The target is a DUF4488 domain-containing protein from Pedobacter.

Target sequence: MRKSIFNAITLVALCLSTNIAFGQKDKLVGTWEFVKVAPPNAEKICYTSLRTFDEKGDYIQIAATANGAVIQAKGRFEIFEEGIVKELITFTPNPDRKDKTFNFNYRFVTEGNHNLMIIEGGTKVVNGYATVEWREVWRKVEEYKQ

Starting minibinder sequence: MDEFVRALMRYLSRELRRRTGREVTFIVFRGAIWAILEGKIVRLLTEKELEEFRRSPDFEERAERILRRLEEVAR

Every structure and binding outcome here comes from computation rather than measurement.

## Positions 17, 25 and 40

Our first candidate carries Arg17→Glu/Thr25→Gly/Lys40→Leu in the binder, and it ranks far lower than the starting design, our incumbent. It has no reliably predicted binding mode. Thr25, in the binder's first strand, normally rests against the target's Glu143 and Lys145, while the other two residues only graze the target. Glycine removes that side chain and may loosen the strand, though any of the three substitutions could contribute.

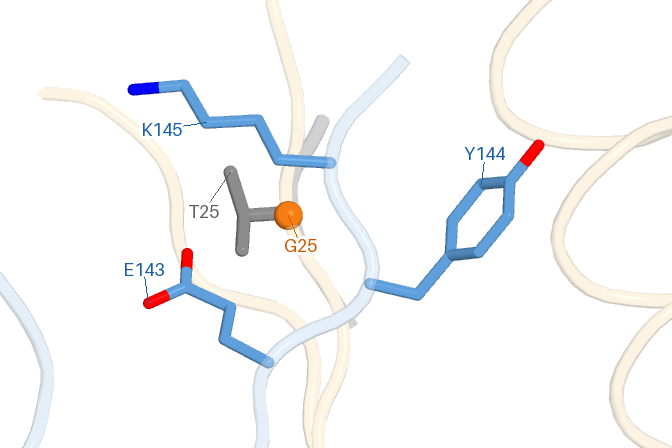
Thr25→Gly beside the target's Glu143, Tyr144 and Lys145, with the old side chain gray, the new residue orange and the target blue. Dashes in these pictures mark polar contacts in a single prediction; the text goes by what most predictions agree on, which may be fewer bonds.

## Position 25

Thr25→Tyr on its own also ranks far lower, and the complex becomes uncertain. Threonine is small and branches close to the backbone, which suits a strand. Perhaps that compact shape fits beside the target's Glu143 and Lys145 in a way a large ring cannot.

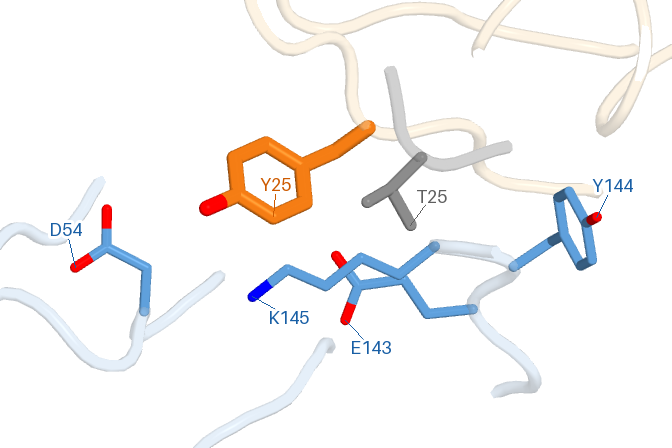
Thr25→Tyr with the target's Asp54, Glu143, Tyr144 and Lys145.

## Position 34

With Trp34→Phe, the candidate falls far below the incumbent and has no dependable placement. Trp34, in the binder's second strand, covers a hydrophobic patch formed by the target's Leu50, Ile62, Ala64 and Ala69. Phenylalanine is still aromatic, so the patch seems to need tryptophan's particular breadth and shape.

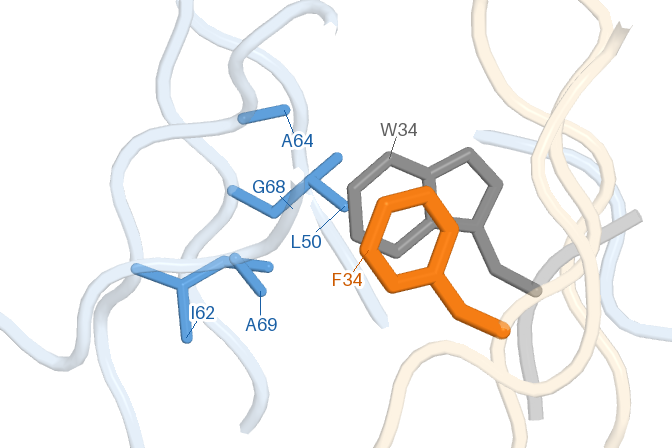
Trp34→Phe among the target's Leu50, Ile62, Ala64, Gly68 and Ala69.

## Positions 17, 30 and 41

Next comes Arg17→Ala/Arg30→Gln/Ile41→Lys, which ranks far lower. No convincing complex emerges. In the incumbent, the loop residue Arg30 leans on the target's Thr48, and Ile41, in the third strand, meets the target's Ile60 and Ile62. Placing lysine's charge against those oily side chains is one plausible cost.

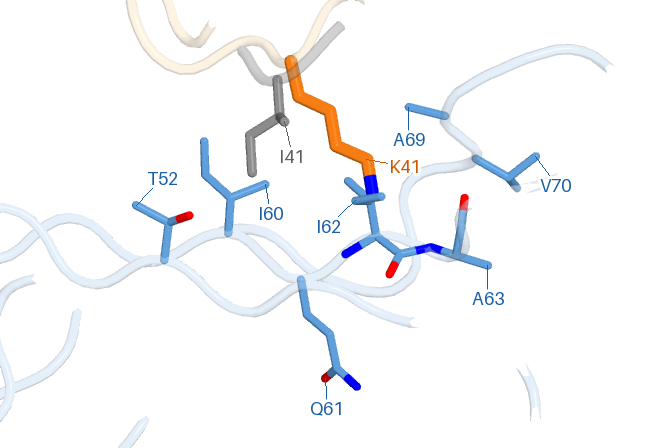
Ile41→Lys, overlaid on the incumbent's pose, near the target's Thr52, Ile60, Ile62 and Ala69.

## Positions 6, 10, 26 and 39

Arg6→Trp/Arg10→Tyr/Phe26→Ala/Gly39→Ala ranks far lower, with no clear way of docking. The binder's Phe26 normally lies against the target's Tyr144, and their backbones hydrogen-bond. Gly39's backbone bonds to the target's Lys74, and Arg10 contacts the target's Gln146. Alanine removes the ring at 26 and restricts the loop at 39, and either might matter.

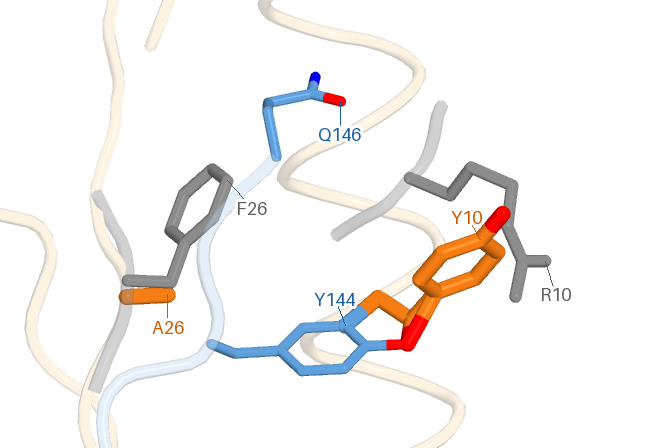
Phe26→Ala and Arg10→Tyr with the target's Tyr144 and Gln146.

## Positions 9, 10, 13 and 26

The combination Met9→Leu/Arg10→Gln/Ser13→Lys/Phe26→Leu lands far lower too, its position on the target unresolved. All four original residues hold the target's tail: Met9 and Phe26 at Tyr144, Arg10 and Ser13 at Gln146. Leucine stays hydrophobic but lacks a flat face to offer tyrosine. We can suspect the missing ring without singling it out.

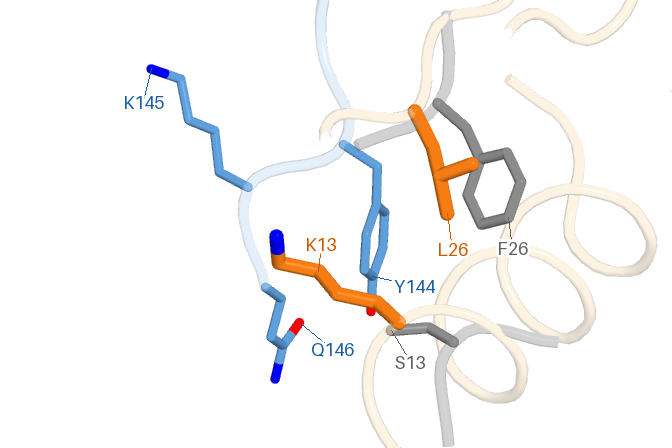
Phe26→Leu and Ser13→Lys beside the target's Tyr144, Lys145 and Gln146.

## Positions 6, 30 and 41

For Arg6→Glu/Arg30→His/Ile41→Thr, the ranking is far lower and the predicted complex unreliable. Threonine keeps isoleucine's branching but offers less hydrophobic surface to the target's Ile60 and Ile62. However, the arginine against the target's Thr48 goes as well, just as it did with Lys41, so we cannot separate these effects.

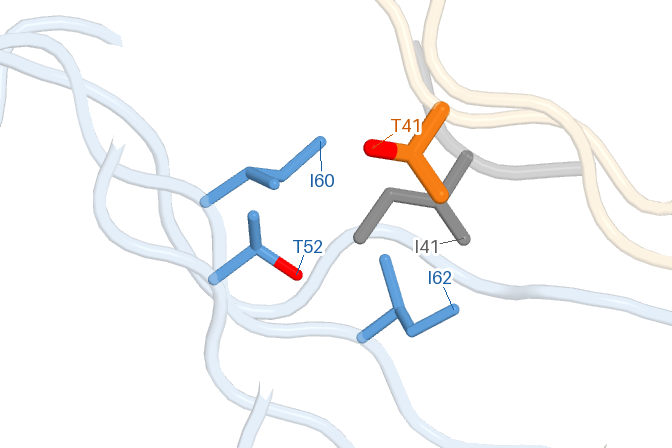
Ile41→Thr with the target's Thr52, Ile60 and Ile62.

## Positions 13, 25 and 36

Ser13→Thr/Thr25→Leu/Ile36→Ser ranks far lower, without a settled binding mode. Serine trims away much of the second-strand side chain that contacts the target's Thr52. Leucine, meanwhile, puts a larger, nonpolar group beside the target's charged Glu143 and Lys145, which fits the idea that threonine suits position 25.

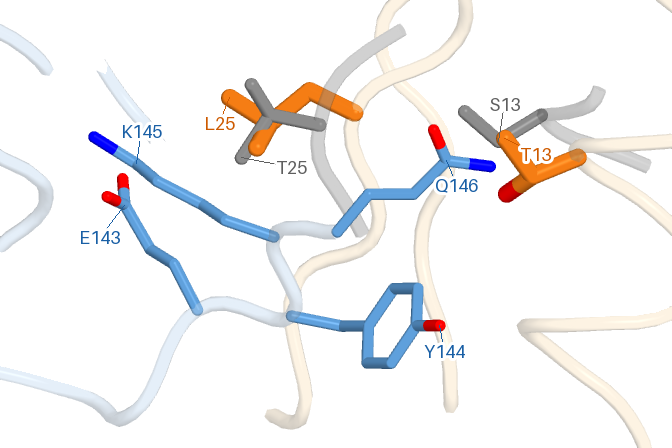
Thr25→Leu and Ser13→Thr along the target's Glu143, Tyr144, Lys145 and Gln146.

## Position 43

The single substitution Arg43→Met ranks higher and becomes the incumbent. Arginine, in the third strand, hydrogen-bonds to the backbone of the target's Thr65 and Ala66. Methionine gives that up and nestles against the target's Asn67 and Gly68. The binder's Phe29 also reaches the target's Ala64, while Trp34 trades the target's Leu50 for Gly68. A flexible, nonpolar chain apparently suits this target loop better than a charged one.

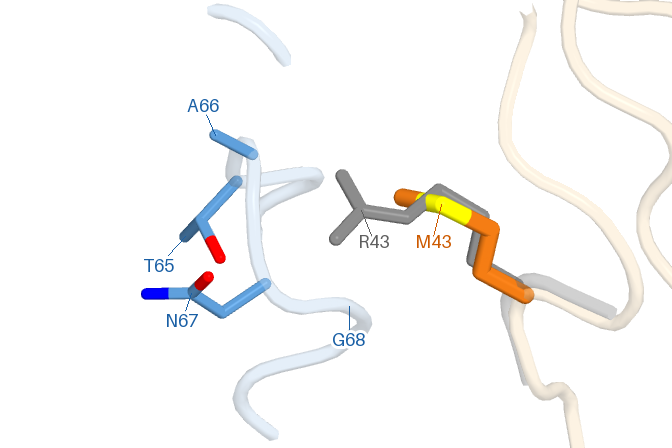
Arg43→Met beside the target's Thr65, Ala66, Asn67 and Gly68.

## Positions 10, 28, 30 and 43

Arg10→Lys/Val28→Leu/Arg30→Met/Met43→Thr ranks lower than this new incumbent. Lys10 gains contact with the target's Tyr144, and position 28 stays peripheral. Met30 still touches the target's Thr48 but loses the hydrogen bond that Arg30 makes in the incumbent. The short Thr43 only brushes the target's Gly68, and Phe29 slips off the target's Ala64. Together, these losses may outweigh the gains.

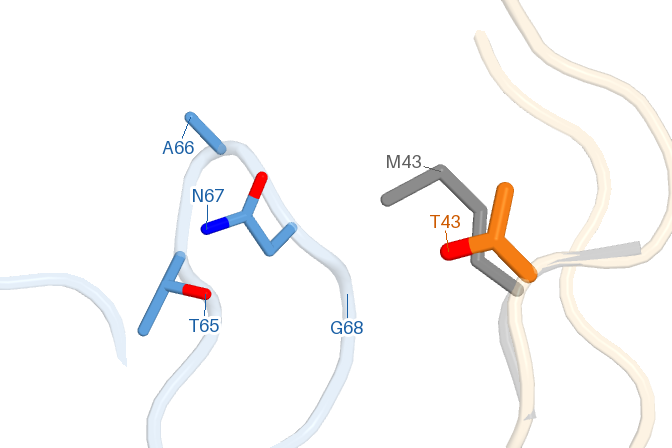
Met43→Thr with the target's loop region from Thr65 to Gly68.

## Positions 7, 40 and 66

Ala7→Arg/Lys40→Gln/Ile66→Val ranks higher, and all three substitutions carry forward. Binder positions 7 and 66, both helical, make no lasting contact with the target before or after. Gln40 skims the target's Ile60 just as lysine does. The contacts do not explain this gain.

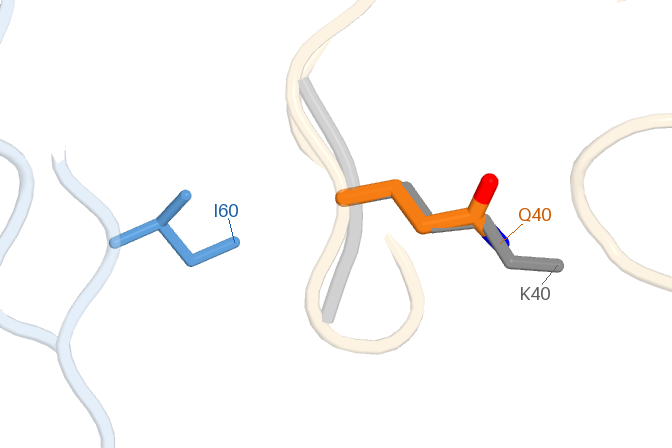
Lys40→Gln near the target's Ile60.

## Positions 9, 22, 23 and 27

With Met9→Phe/Arg22→Lys/Glu23→Asp/Ile27→Phe, the candidate ranks higher and takes over as incumbent. Loop positions 22 and 23 stay clear of the target. Phe9, in the first helix, keeps methionine's contact with the target's Tyr144, now ring against ring, and Phe26 regains its contact there. In the first strand, Ile27 meets the target's Val141 and Glu143, whereas Phe27 spans Thr31, Leu50 and Val141. Fuller hydrophobic coverage is a likely explanation, though neither new ring is tested alone.

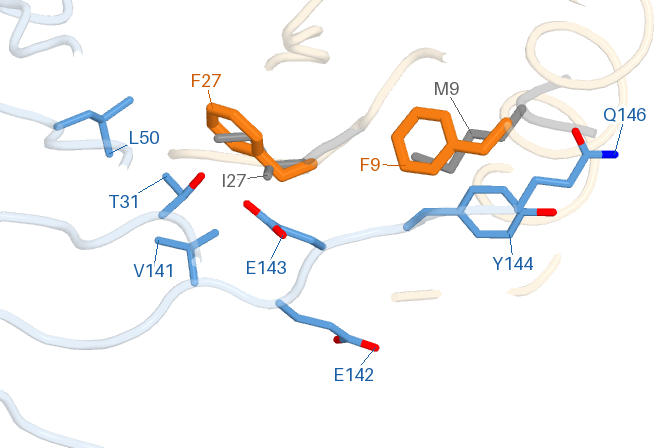
Ile27→Phe and Met9→Phe with target residues including Thr31, Leu50, Val141 and Tyr144.

## Positions 9, 13, 29 and 30

Phe9→Ile/Ser13→Gln/Phe29→Met/Arg30→Asn comes out lower. Ile9 still contacts the target's Tyr144, and Gln13 forms new hydrogen bonds along that tail. But Met29 keeps only the target's Glu33 and Leu50, giving up Thr48 and Ala64, and Asn30 loses hold of Thr48 altogether. The new bonds seemingly cannot make up for thinner coverage of the target's sheet.

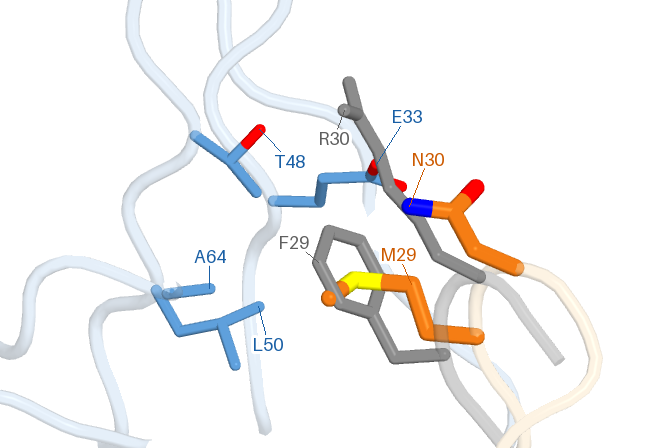
Phe29→Met and Arg30→Asn with the target's Glu33, Thr48, Leu50 and Ala64.

## Positions 10, 14, 30 and 39

Now Arg10→Leu/Arg14→Ile/Arg30→Tyr/Gly39→Ala ranks far lower, and the docking is uncertain. The helical arginines at 10 and 14 have only glancing contacts with the target's tail. The likelier costs are replacing Arg30, which bonds to the target's Thr48, and Gly39, whose backbone bonds to the target's Lys74. Glycine permits turns that alanine makes with difficulty.

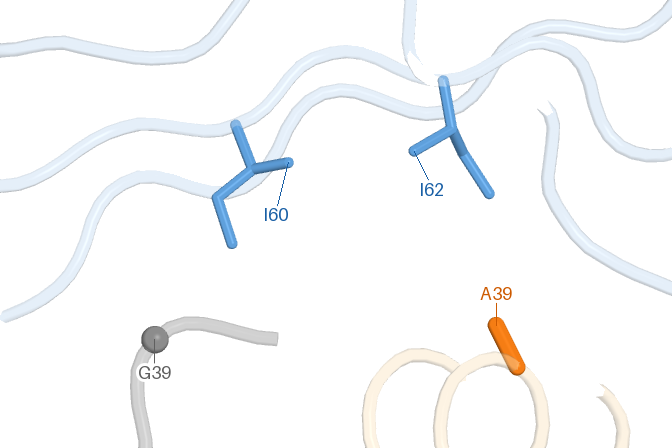
Gly39→Ala, overlaid on the incumbent's pose, near the target's Ile60 and Ile62.

## Positions 6, 30, 34 and 41

Arg6→Glu/Arg30→Pro/Trp34→Tyr/Ile41→Tyr falls far lower, leaving no trustworthy complex. The incumbent's Arg6 forms a salt bridge with the target's Glu142, which glutamate would be expected to repel. Proline cannot donate a hydrogen bond to the target's Thr48, and both tyrosines reshape the surface facing the target's Ile62. Tyr34, like phenylalanine, may be too narrow.

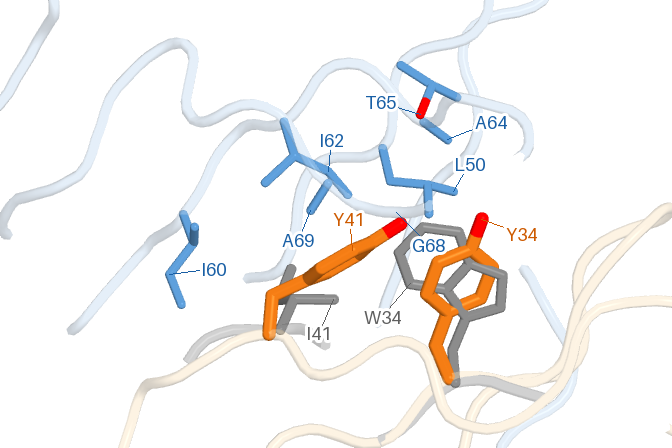
Ile41→Tyr and Trp34→Tyr, overlaid on the incumbent's pose, with target residues including Leu50, Ile60, Ile62 and Ala64.

## Positions 1, 9, 13 and 36

Met1→Tyr/Phe9→Tyr/Ser13→Gln/Ile36→Arg ranks far lower. This time we can inspect the contacts: Tyr1, Tyr9 and Gln13 all stay on the target's tail. Where Ile36 makes only light contact, Arg36 presses against the target's Thr52 and forms salt bridges with Glu55 and Glu143. It also approaches the target's positive Lys145. Repulsion may contribute, but the contacts do not fully explain so large a drop.

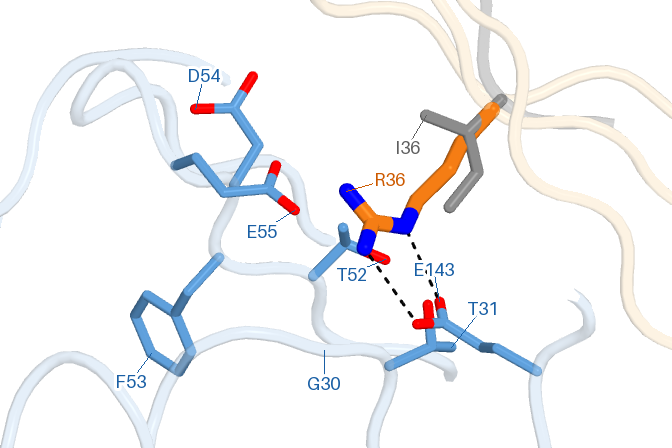
Ile36→Arg among target residues including Thr31, Thr52, Glu55 and Glu143.

## Positions 25, 29 and 34

The candidate with Thr25→Met/Phe29→Leu/Trp34→Thr sits far lower and lacks a credible binding mode. It removes the binder's rings that span the target's sheet, from Glu33 and Thr48 across to Ile62 and Ala64. It also lengthens the side chain beside the target's Glu143 and Lys145. The single substitutions have already shown that positions 25 and 34 are sensitive.

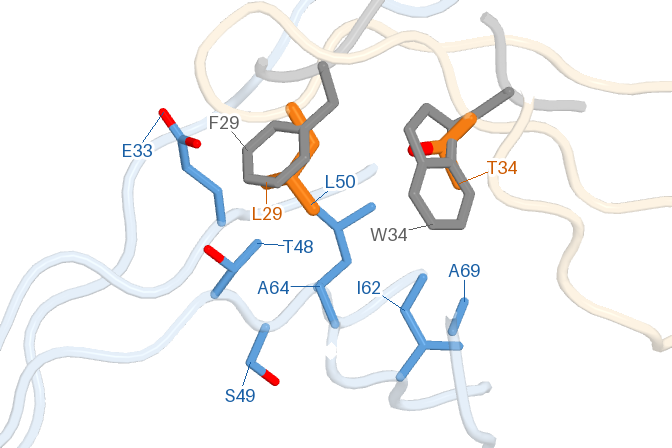
Phe29→Leu and Trp34→Thr with target residues including Glu33, Thr48, Leu50, Ile62 and Ala64.

## Positions 17, 28, 30 and 43

Arg17→Leu/Val28→Ala/Arg30→Lys/Met43→Gln ranks far lower, with no firm placement. Binder positions 17 and 28 lie at the interface's fringe. Lysine keeps Arg30's charge but changes its reach and bonding geometry toward the target's Thr48. Glutamine is about as long as methionine, but puts a polar tip against the target's Ala66, Asn67 and Gly68. Either mismatch could contribute.

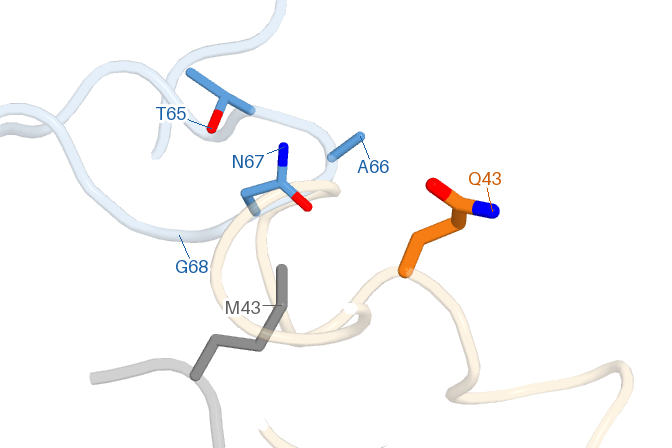
Met43→Gln, overlaid on the incumbent's pose, beside the target's Thr65, Ala66, Asn67 and Gly68.

## What the target wants

The best design combines Ala7→Arg/Met9→Phe/Arg22→Lys/Glu23→Asp/Ile27→Phe/Lys40→Gln/Arg43→Met/Ile66→Val. It ranks far higher than the start, with a confidently predicted interface.

Final sequence: MDEFVRRLFRYLSRELRRRTGKDVTFFVFRGAIWAILEGQIVMLLTEKELEEFRRSPDFEERAERVLRRLEEVAR

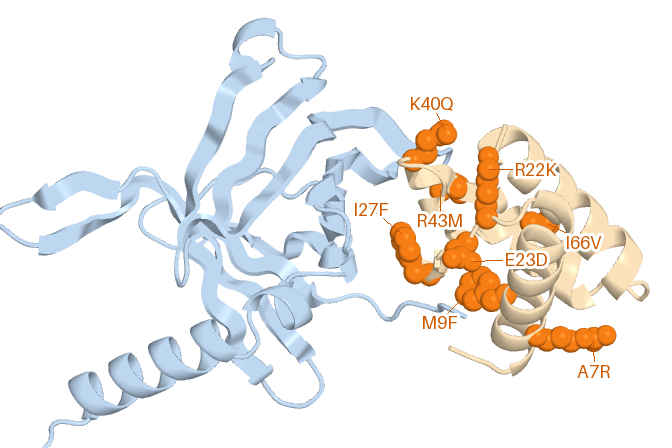
The final complex, with the target pale blue, the binder pale orange and the side chains that differ from the start as orange spheres.

The predictions favor broad hydrophobic coverage of the target's sheet. The binder's Phe27 and Phe29 share the target's Leu50, Trp34 covers Ile62 through Ala69, and Ile41 meets Ile60 and Ile62. A long, nonpolar Met43 suits the neighboring target loop.

Along the target's tail, they favor the binder's Phe9 and Phe26 against Tyr144, with a backbone hydrogen bond from Phe26, and a compact Thr25 beside Glu143 and Lys145. Polar anchors complete the fit: the binder's Arg6 to the target's Glu142, Ser13 to Gln146, Arg30 to Thr48, and the Gly39 backbone to Lys74.

The firmest evidence, from single substitutions, favors Thr25 over tyrosine, Trp34 over phenylalanine and Met43 over arginine. More tentatively, since the changes come in groups, the predictions argue against removing the rings at 26 and 29, putting polar groups at 41, or replacing Arg30 or Gly39. Extra hydrogen bonds and salt bridges do not, by themselves, guarantee a higher ranking.